# Side-chain changes in an antibody Fv against a ChsH2 OB-fold protein

The target was ChsH2 C-terminal OB-fold domain-containing protein.

Target sequence: MASFEAFACGGCKSLFARRHICCRRCGTPTVLPISLSGRGTLTSFTTIRVPPTVFLGQDPYDIAVIDLDEGLRVTARLMVPEGREAAIGDPAIFDEMLSYGPVFRLI

Starting Fv, numbered sequentially along each chain: VH: EVQLVESGGGLVQPGGSLRLSCAASGFTIGSAWMNWVRQAPGKGLEWVGEINLHTNYVTTHYAESVKGRFTISRDDSKNSLYLQMNSLKTEDTAVYYCARLVVPPRSDGSVEQYMDPWGQGTTVTVSS VL: DIVMTQTPLSLSVTPGQPASISCKSSQSLLARDGYAFLNWVLQKPGQSPQRLIYEGSNLASGVPDRFSGSGSGTDFTLKISRVEAEDVGVYYCMQLLQSLTFGQGTKLEIK

Predicted structure:
Amino acid sequence: MASFEAFACGGCKSLFARRHICCRRCGTPTVLPISLSGRGTLTSFTTIRVPPTVFLGQDPYDIAVIDLDEGLRVTARLMVPEGREAAIGDPAIFDEMLSYGPVFRLI
Amino acid sequence: EVQLVESGGGLVQPGGSLRLSCAASGFTIGSAWMNWVRQAPGKGLEWVGEINLHTNYVTTHYAESVKGRFTISRDDSKNSLYLQMNSLKTEDTAVYYCARLVVPPRSDGSVEQYMDPWGQGTTVTVSS
Amino acid sequence: DIVMTQTPLSLSVTPGQPASISCKSSQSLLARDGYAFLNWVLQKPGQSPQRLIYEGSNLASGVPDRFSGSGSGTDFTLKISRVEAEDVGVYYCMQLLQSLTFGQGTKLEIK
């Protein structure tokens, strides 16, 4: 199982998808790496029909906003199983980190 | 739906030890910052300590009044939080609560913090 | 440590009358983005604490709109526009900016 690598403020506990020198919320310099479960909930999605070259042979594809269980919101590619439709509120899980960003799949 | 249930309280003599448990249901205990808070008889709430999210670098922090005597741990396989209390003193007499620190996303992308749920509490009495 | 000071420590109110509780912190609880690291919790007689207000002014789910919170920085106020019998208990402010700390509590009683 791949975990979602993220960062947390040691003071106010705010979560960030990328490292910062100082916490963007409270300003303290105690931003630490953490591993999140990768489980979350779909809050929005859209289908991309004109692919960038990095998605060769994968059109159309979906981009989603996922609210992770720990409270971090991320934008990711969404893999929807064949015969399934994505709906707001569906559970999703982190699959892998690729060069263009994270990939999640519907559960 | 989400619930925390404390257990393991009891009567113990000064200098003794006791281990409290907090069982979580409806959420994965390692996905949240977890806290112990206590309340002495007739007194207010006092923070005891915290344990961070599941990570390669487990960290704990404690109130000065319990530092060096109390240890917080988590067992993910049992979805449970623990408070090991050693060298107990009469001033440790209290109801002990576990509580989850929640950081849900907001519609505007900001993150709120609050304590929910709280357990029902377990009573520790330190007396000769 | 951030010290939280509540006043009054005890409050006796005739049903239907307003109540006001003050909470002062020893340092600002505001984030750079304006988020206030202040919550109010209520402990009803014989019960565990339950959340009441978060971010200084937002009501938790199921909290009647006769409750309100206000303030910023170091000074925060909880108000009840018309006290009812179910409102009895001890009200605590708490800060979440660094290691949790609580005010002393304000015991609300019906006259």

Nothing was measured in the laboratory; all structures and effects on binding are a model's predictions.

## Step 1: heavy-chain H54N and V111F

Heavy-chain H54N and V111F left the modelled interaction about as strong as before. In CDR-H2, Asn54 only grazed target Ser35, as histidine had. In CDR-H3, Phe111 kept the backbone hydrogen bond to target Arg25 and added packing against it, to no clear benefit. The starting sequence remained the working design.

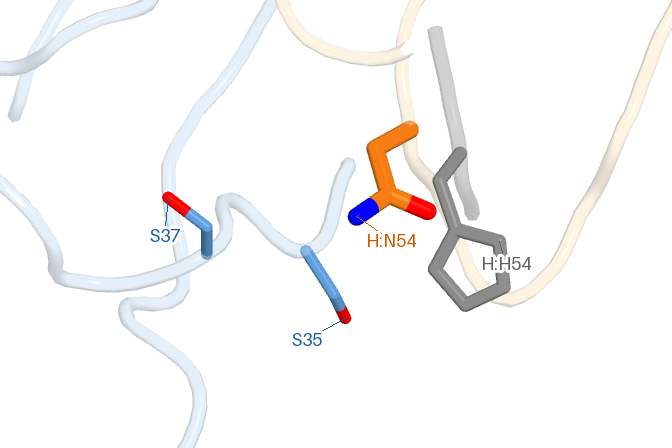
Heavy-chain H54N near target Ser35 and Ser37, with the old side chain in gray, the new one in orange and target residues in blue. In every panel, a dashed line is a polar contact in that particular model; the text goes by what most predictions agree on, which may be fewer bonds.

## Step 2: heavy-chain W33L and T55E

With heavy-chain W33L and T55E, the Fv was expected to be a weaker binder. Trp33 in CDR-H1 had rested against target Lys13, and Thr55 in CDR-H2 against target Ile34. The variant could not be placed reliably, so its contacts were unknown. Losing a broad ring beside the lysine or bringing a charge to the nonpolar isoleucine could each have been costly. Neither change was kept.

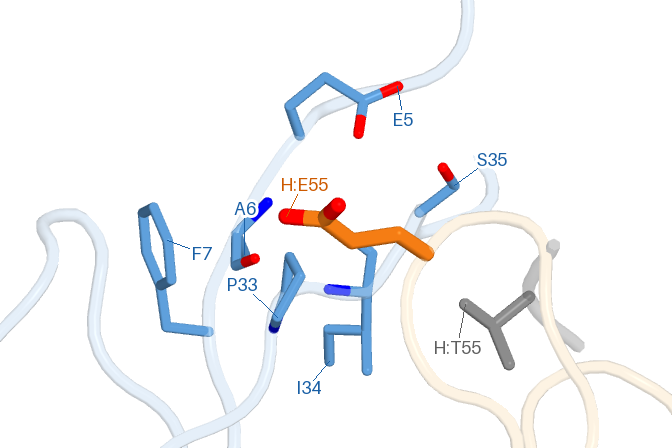
Heavy-chain T55E laid onto the earlier design's pose, with target Phe7, Pro33, Ile34 and Ser35 among the residues drawn.

## Step 3: heavy-chain L53Q and light-chain A31W

Pairing heavy-chain L53Q with light-chain A31W weakened the modelled interaction, and both were dropped. Leu53 in CDR-H2 had nestled against target Leu15, Ile34 and Glu70, while Ala31 in CDR-L1 just reached target Arg25. No dependable structure emerged. Glutamine may have suited the largely nonpolar patch poorly, or tryptophan may have been too bulky for the alanine's place.

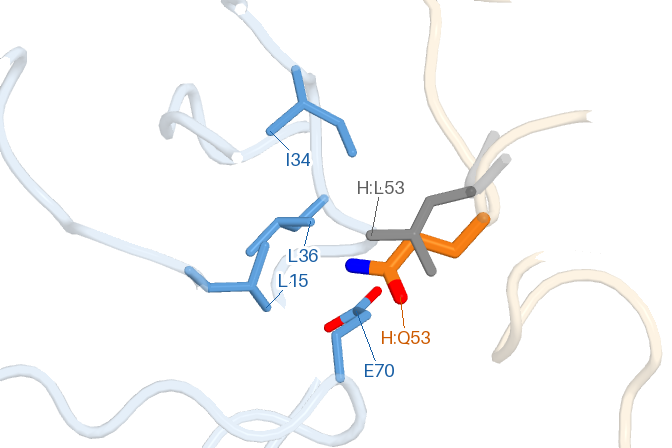
Heavy-chain L53Q with target Leu15, Ile34, Leu36 and Glu70.

## Step 4: heavy-chain E50L and R106N

Heavy-chain E50L and R106N were predicted to give a weaker binder and were set aside. Glu50 in CDR-H2 had formed a salt bridge with target Lys13, and Arg106 in CDR-H3 had hydrogen-bonded through its backbone to target Arg73. The new arrangement was uncertain. Since leucine cannot form a salt bridge, whereas asparagine retains the backbone groups, E50L seemed the likelier cause, though it was not tested alone.

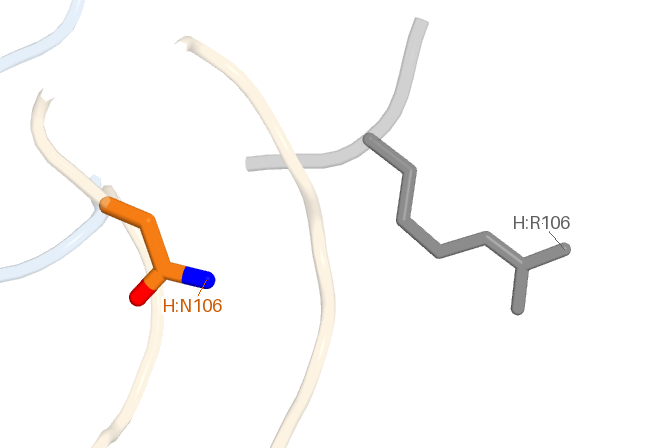
Heavy-chain R106N laid onto the earlier design's pose, with no target residue close enough to draw.

## Step 5: light-chain A31V and R32G

After light-chain A31V and R32G, the modelled interaction got weaker, so the working design stood. In CDR-L1, Ala31 had skimmed target Arg25, and Arg32 had shared a backbone-to-backbone hydrogen bond with it. The model could not position the variant with confidence. Glycine might have loosened the loop presenting that bond, or branched valine might have crowded it.

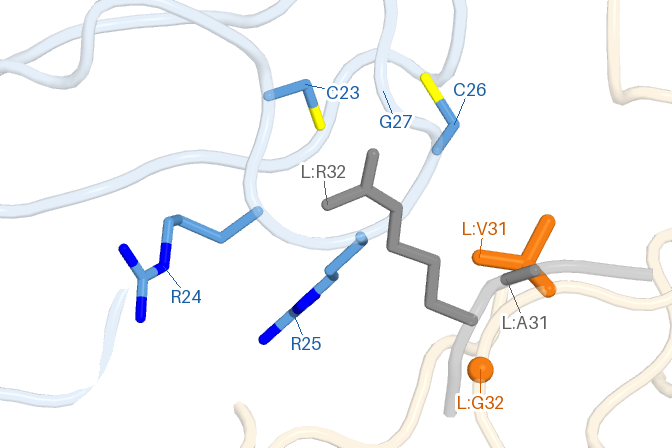
Light-chain R32G and A31V beside the target stretch from Cys23 to Gly27.

## Step 6: heavy-chain R106G and S110G

Heavy-chain R106G and S110G made little difference to predicted binding and were not adopted. Within CDR-H3, Arg106 had bonded to target Arg73 through its backbone, and Ser110 had only brushed target Arg25. The variant's placement was unreliable, but the outcome suggested that neither side chain contributed much.

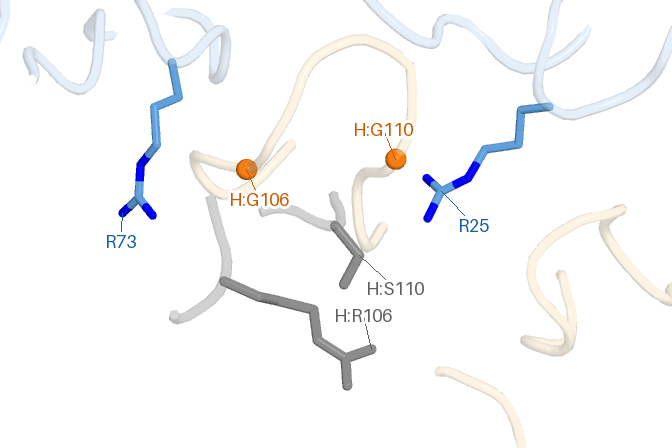
Heavy-chain R106G and S110G laid onto the earlier design's pose, with target Arg25 and Arg73.

## Step 7: heavy-chain S31D and light-chain R32K

The variant with heavy-chain S31D and light-chain R32K was expected to bind about as well as the working design. Ser31 in CDR-H1 had leaned on target Glu70. Aspartate formed a salt bridge with target Arg39 but also sat near the acidic Asp69 and Glu70, so attraction and repulsion may have cancelled. Light-chain Lys32 preserved the backbone bond to target Arg25. Heavy-chain Asn56 and Ser107 gained hydrogen bonds to target Ser35 and Arg73, respectively, without net benefit. Neither change went forward.

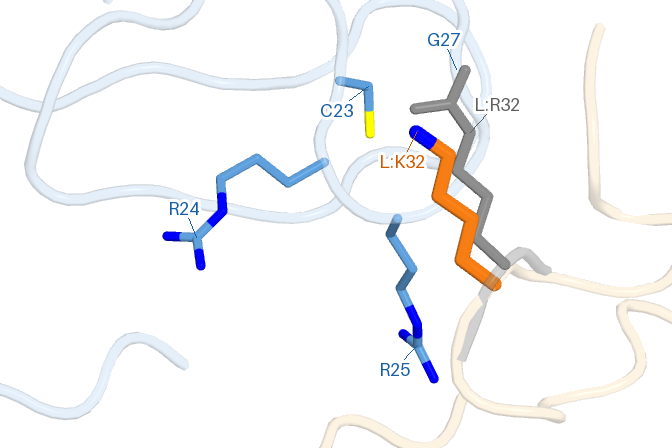
Light-chain R32K with target Cys23, Arg24, Arg25 and Gly27.

## Step 8: heavy-chain S110Y and V111Y

With heavy-chain S110Y and V111Y in CDR-H3, the modelled interaction hardly shifted, and the working design stayed. Tyr110, like serine, scarcely met target Arg25. Tyr111 retained the backbone bond to that arginine, hydrogen-bonded to the backbone of target Leu15 and lay against Gly71 and Leu72. However, heavy-chain Arg106 now approached target Arg25, and their like charges may have offset the added contacts.

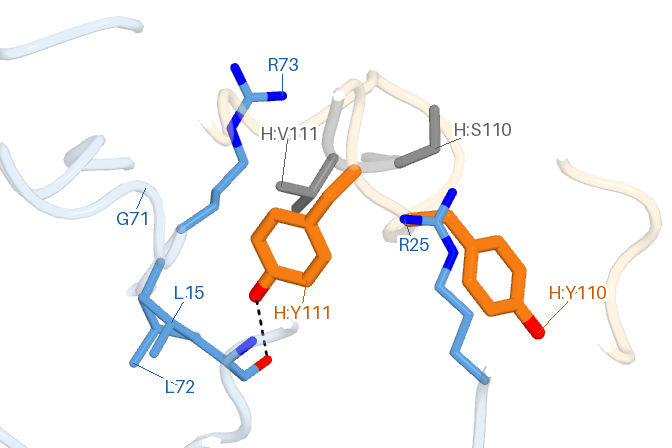
Heavy-chain V111Y and S110Y with target Leu15, Arg25, Gly71, Leu72 and Arg73.

## Step 9: heavy-chain W33Q and E50K

Heavy-chain W33Q and E50K made the modelled interaction weaker and were discarded. Both altered partners of target Lys13, removing the Trp33 ring and reversing the charge that had made the Glu50 salt bridge. No trustworthy pose was available, but together with step 2, the result suggested that this lysine favored an aromatic neighbor, an acidic one, or both.

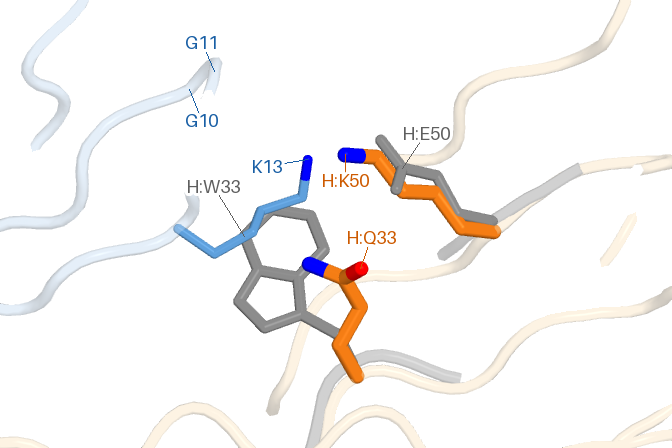
Heavy-chain E50K and W33Q laid onto the earlier design's pose, with target Gly10, Gly11 and Lys13.

## Step 10: heavy-chain V111D and light-chain Y35V

Combining heavy-chain V111D with light-chain Y35V left expected binding roughly level, and neither was retained. Both original residues had met target Arg25, Val111 through a backbone hydrogen bond and Tyr35 of CDR-L1 through packing. An acid near arginine might seem attractive, but the predicted complex was too uncertain to show whether they paired.

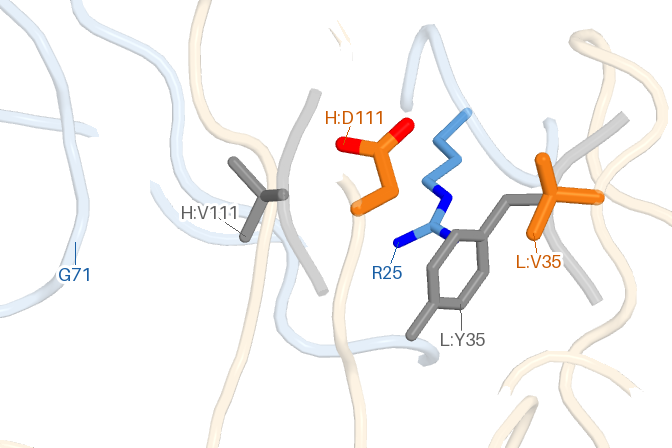
Heavy-chain V111D and light-chain Y35V with target Arg25 and Gly71.

## Step 11: heavy-chain P104R and P105Q

With heavy-chain P104R and P105Q, the Fv was expected to be a far stronger binder. In CDR-H3, Pro104 had lacked any stable target contact, while Pro105 had rested on target Asp67 and Gly71. Arg104 now formed a salt bridge with Asp67, hydrogen-bonded to the backbone of target Leu68 and Asp69, and lay over Gly71. Gln105 made a backbone-to-backbone bond with Gly71, packed against target Arg73 and shared hydrogen bonds with it that involved each residue's backbone.

Proline restricts a loop's shape and lacks a backbone amide hydrogen, so replacing the pair plausibly let CDR-H3 fit the target strand at Gly71 to Arg73. Elsewhere, heavy-chain Val103 settled against target Lys13, while heavy-chain Val111 gained packing and Gln113 a hydrogen bond with target Arg25. Both changes entered the working design, their separate contributions unknown.

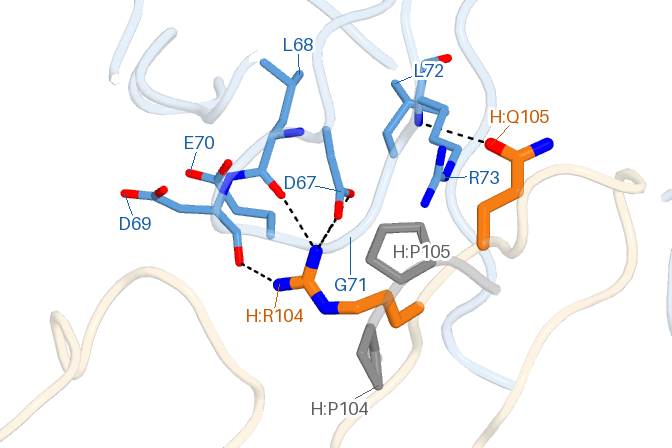
Heavy-chain P105Q and P104R beside the target stretch from Asp67 to Arg73.

## Step 12: heavy-chain R104T and light-chain R32D

When heavy-chain R104T and light-chain R32D were introduced, the modelled interaction got far weaker. Thr104 lost the salt bridge to target Asp67 and the bonds to Leu68 and Asp69, and hardly reached Gly71. A backbone bond to target Arg73 passed from heavy-chain Gln105 to Arg106. Light-chain Asp32 kept its backbone bond with target Arg25 but lost the packing there and a hydrogen bond to the Cys23 backbone. Either arginine's long reach could have mattered, and both stayed in the working design.

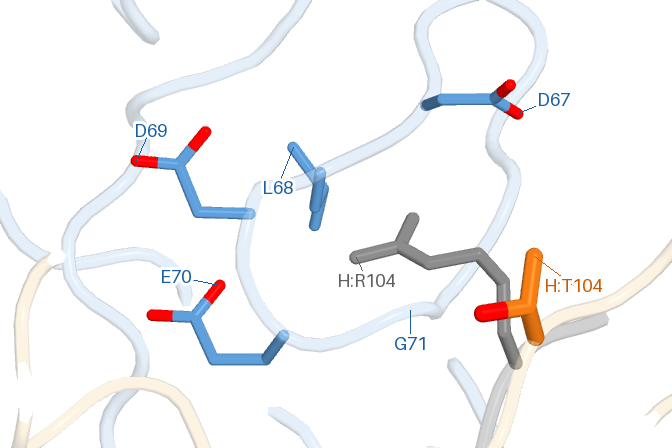
Heavy-chain R104T with target Asp67 through Gly71.

## Step 13: light-chain D33Y and F37Y

Light-chain D33Y and F37Y, both in CDR-L1, yielded a variant expected to be a weaker binder. Asp33 had formed a salt bridge with target Arg25, whereas Tyr33 found no lasting contact. Tyr37 covered target Cys12, Arg25 and Cys26 just as phenylalanine had. The lost charge pair was the more plausible cause, and new contacts from heavy-chain His54 to target Ser37 and Glu70 did not compensate. The pair was rejected.

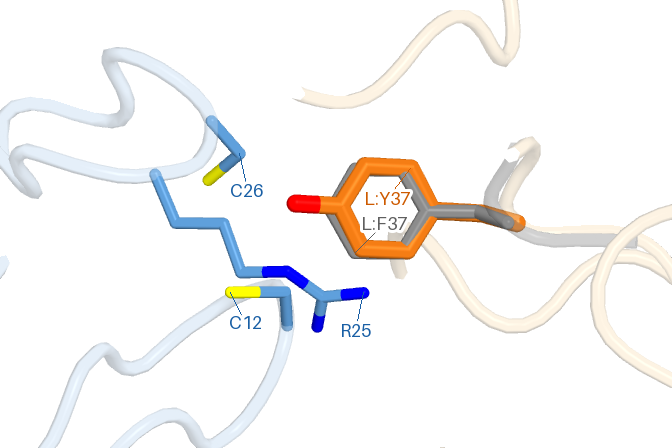
Light-chain F37Y with target Cys12, Arg25 and Cys26.

## Step 14: heavy-chain V103E and light-chain F37L

Heavy-chain V103E together with light-chain F37L weakened the modelled interaction. In CDR-H3, Glu103 lay against target Ser14 instead of Lys13 and formed no salt bridge. Leu37 still met target Arg25 but lost Cys12 and Cys26. Reduced nonpolar contact at either site may have outweighed the extra packing of light-chain Ala31 and Asp33 against Arg25. The working design was unchanged.

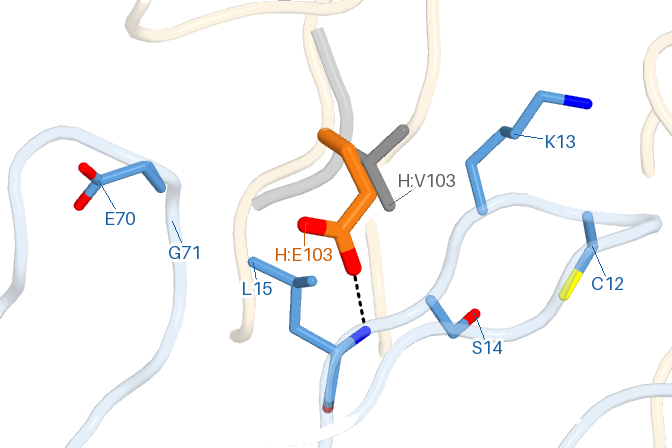
Heavy-chain V103E with target Cys12 through Leu15, Glu70 and Gly71.

## Step 15: heavy-chain V111Q and light-chain Y35T

After heavy-chain V111Q and light-chain Y35T, the modelled interaction got stronger, and both joined the working design. Gln111 kept valine's backbone bond and packing with target Arg25. It also extended to the strand residues Ser14 and Leu15, hydrogen-bonding to the latter's backbone. Light-chain Tyr35 had by now no consistent contact, whereas the smaller Thr35 hydrogen-bonded to Arg25.

Heavy-chain Val103 gained contact with target Leu15, and light-chain Ala31 and Arg32 with target Arg25 and Arg24, respectively, although heavy-chain Leu53 left target Ile34. Tyr111 had also bonded to Leu15 in step 8 without benefit, so the gain may have reflected a closer fit of both loops more than that bond alone.

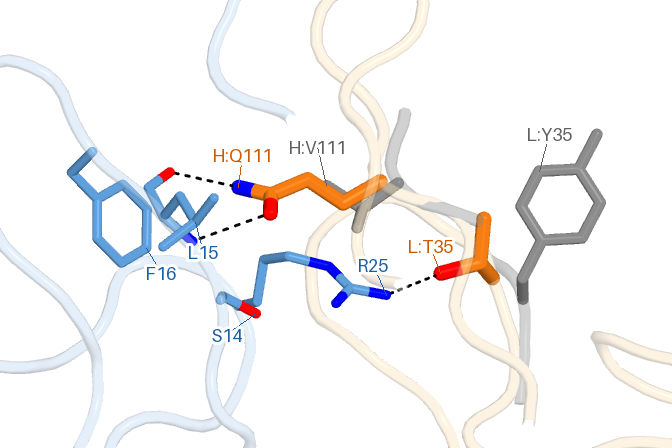
Heavy-chain V111Q and light-chain Y35T with target Ser14, Leu15, Phe16 and Arg25.

## Step 16: heavy-chain R104E and light-chain A31S

The Fv carrying heavy-chain R104E and light-chain A31S was expected to be a weaker binder and was not kept. Glu104 could not pair with target Asp67 as arginine had, and only grazed Gly71. Light-chain Ser31 lost most of alanine's contact with target Arg25. Packing also disappeared between heavy-chain Gln105 and target Leu72, and between light-chain Asp33 and Arg25. Like step 12, this fitted a preference for positive charge at position 104, though again a second change clouded the cause.

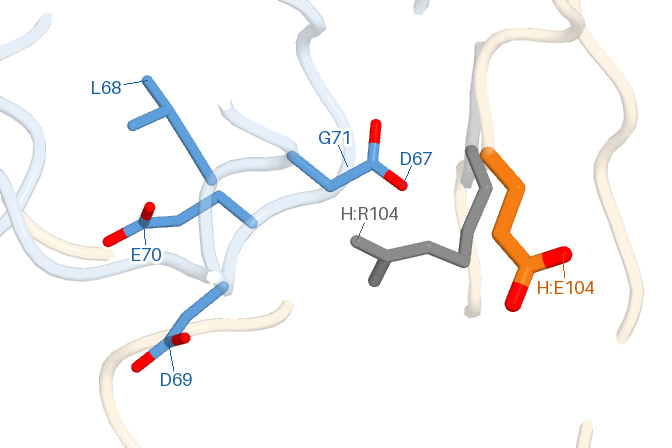
Heavy-chain R104E with target Asp67 through Gly71.

## Step 17: heavy-chain S31H and S107W

Heavy-chain S31H and S107W left the modelled interaction essentially as it was, and neither was adopted. His31 in CDR-H1 kept serine's contact with target Glu70, added Ser37 and Asp69, and hydrogen-bonded to Asp69. Trp107 in CDR-H3 remained as marginal to target Arg73 as serine had been. Heavy-chain Val103 lost its contact with target Leu15, but the contacts did not clearly explain the lack of gain.

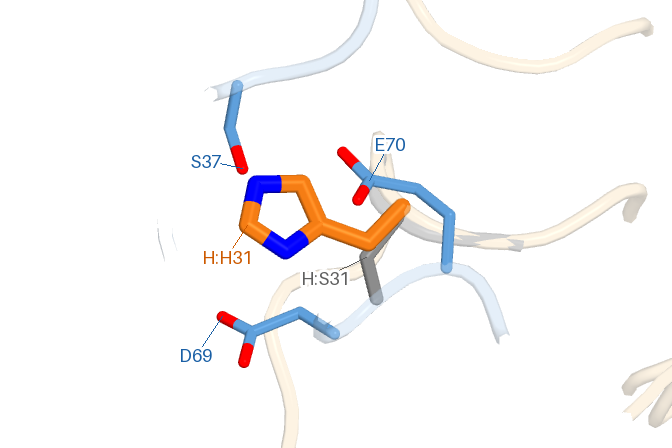
Heavy-chain S31H with target Ser37, Asp69 and Glu70.

## The resulting design and the target's preferences

The best design overall carried heavy-chain P104R, P105Q and V111Q with light-chain Y35T. It was expected to be a far stronger binder than the start, and its interface was predicted with moderate confidence.

Final Fv: VH: EVQLVESGGGLVQPGGSLRLSCAASGFTIGSAWMNWVRQAPGKGLEWVGEINLHTNYVTTHYAESVKGRFTISRDDSKNSLYLQMNSLKTEDTAVYYCARLVVRQRSDGSQEQYMDPWGQGTTVTVSS VL: DIVMTQTPLSLSVTPGQPASISCKSSQSLLARDGTAFLNWVLQKPGQSPQRLIYEGSNLASGVPDRFSGSGSGTDFTLKISRVEAEDVGVYYCMQLLQSLTFGQGTKLEIK

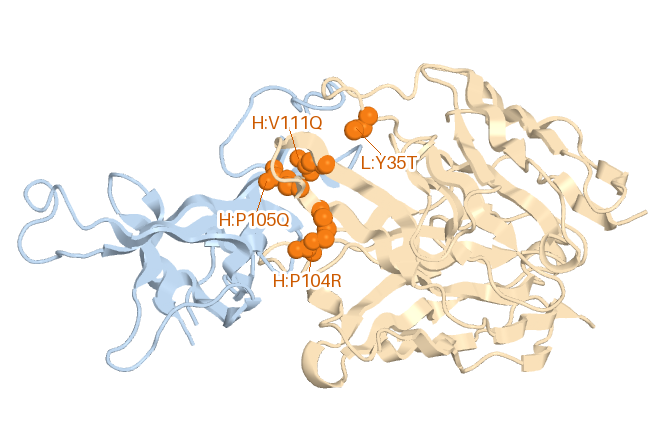
The whole final complex, with the target in pale blue, the binder in pale orange and side chains that differ from the start as orange spheres.

The predictions favored a CDR-H3 able to make polar contacts with the target's strands. In the heavy chain, that meant a long, positive Arg104 facing target Asp67, Gln105 along Gly71 to Arg73, and a neutral, polar Gln111 spanning Ser14, Leu15 and Arg25. Around target Lys13, they favored acidic heavy-chain Glu50, with aromatic Trp33 and aliphatic Leu101 and Val103 for packing.

Target Arg25 was the light chain's focus. The preferred surroundings were a small Ala31, a long basic residue at position 32 with its backbone bond, acidic Asp33, a short hydrogen-bonding Thr35, and aromatic Phe37, which also covered target Cys12 and Cys26.

Because changes came in pairs, these single-position preferences remained inferences. The predictions argued against restoring the heavy-chain proline pair, giving up the salt bridges to target Lys13, Arg25 or Asp67, or making heavy-chain Trp33, Leu53 or Val103 polar. They showed no clear reward for adding large rings at heavy-chain positions 107, 110 or 111.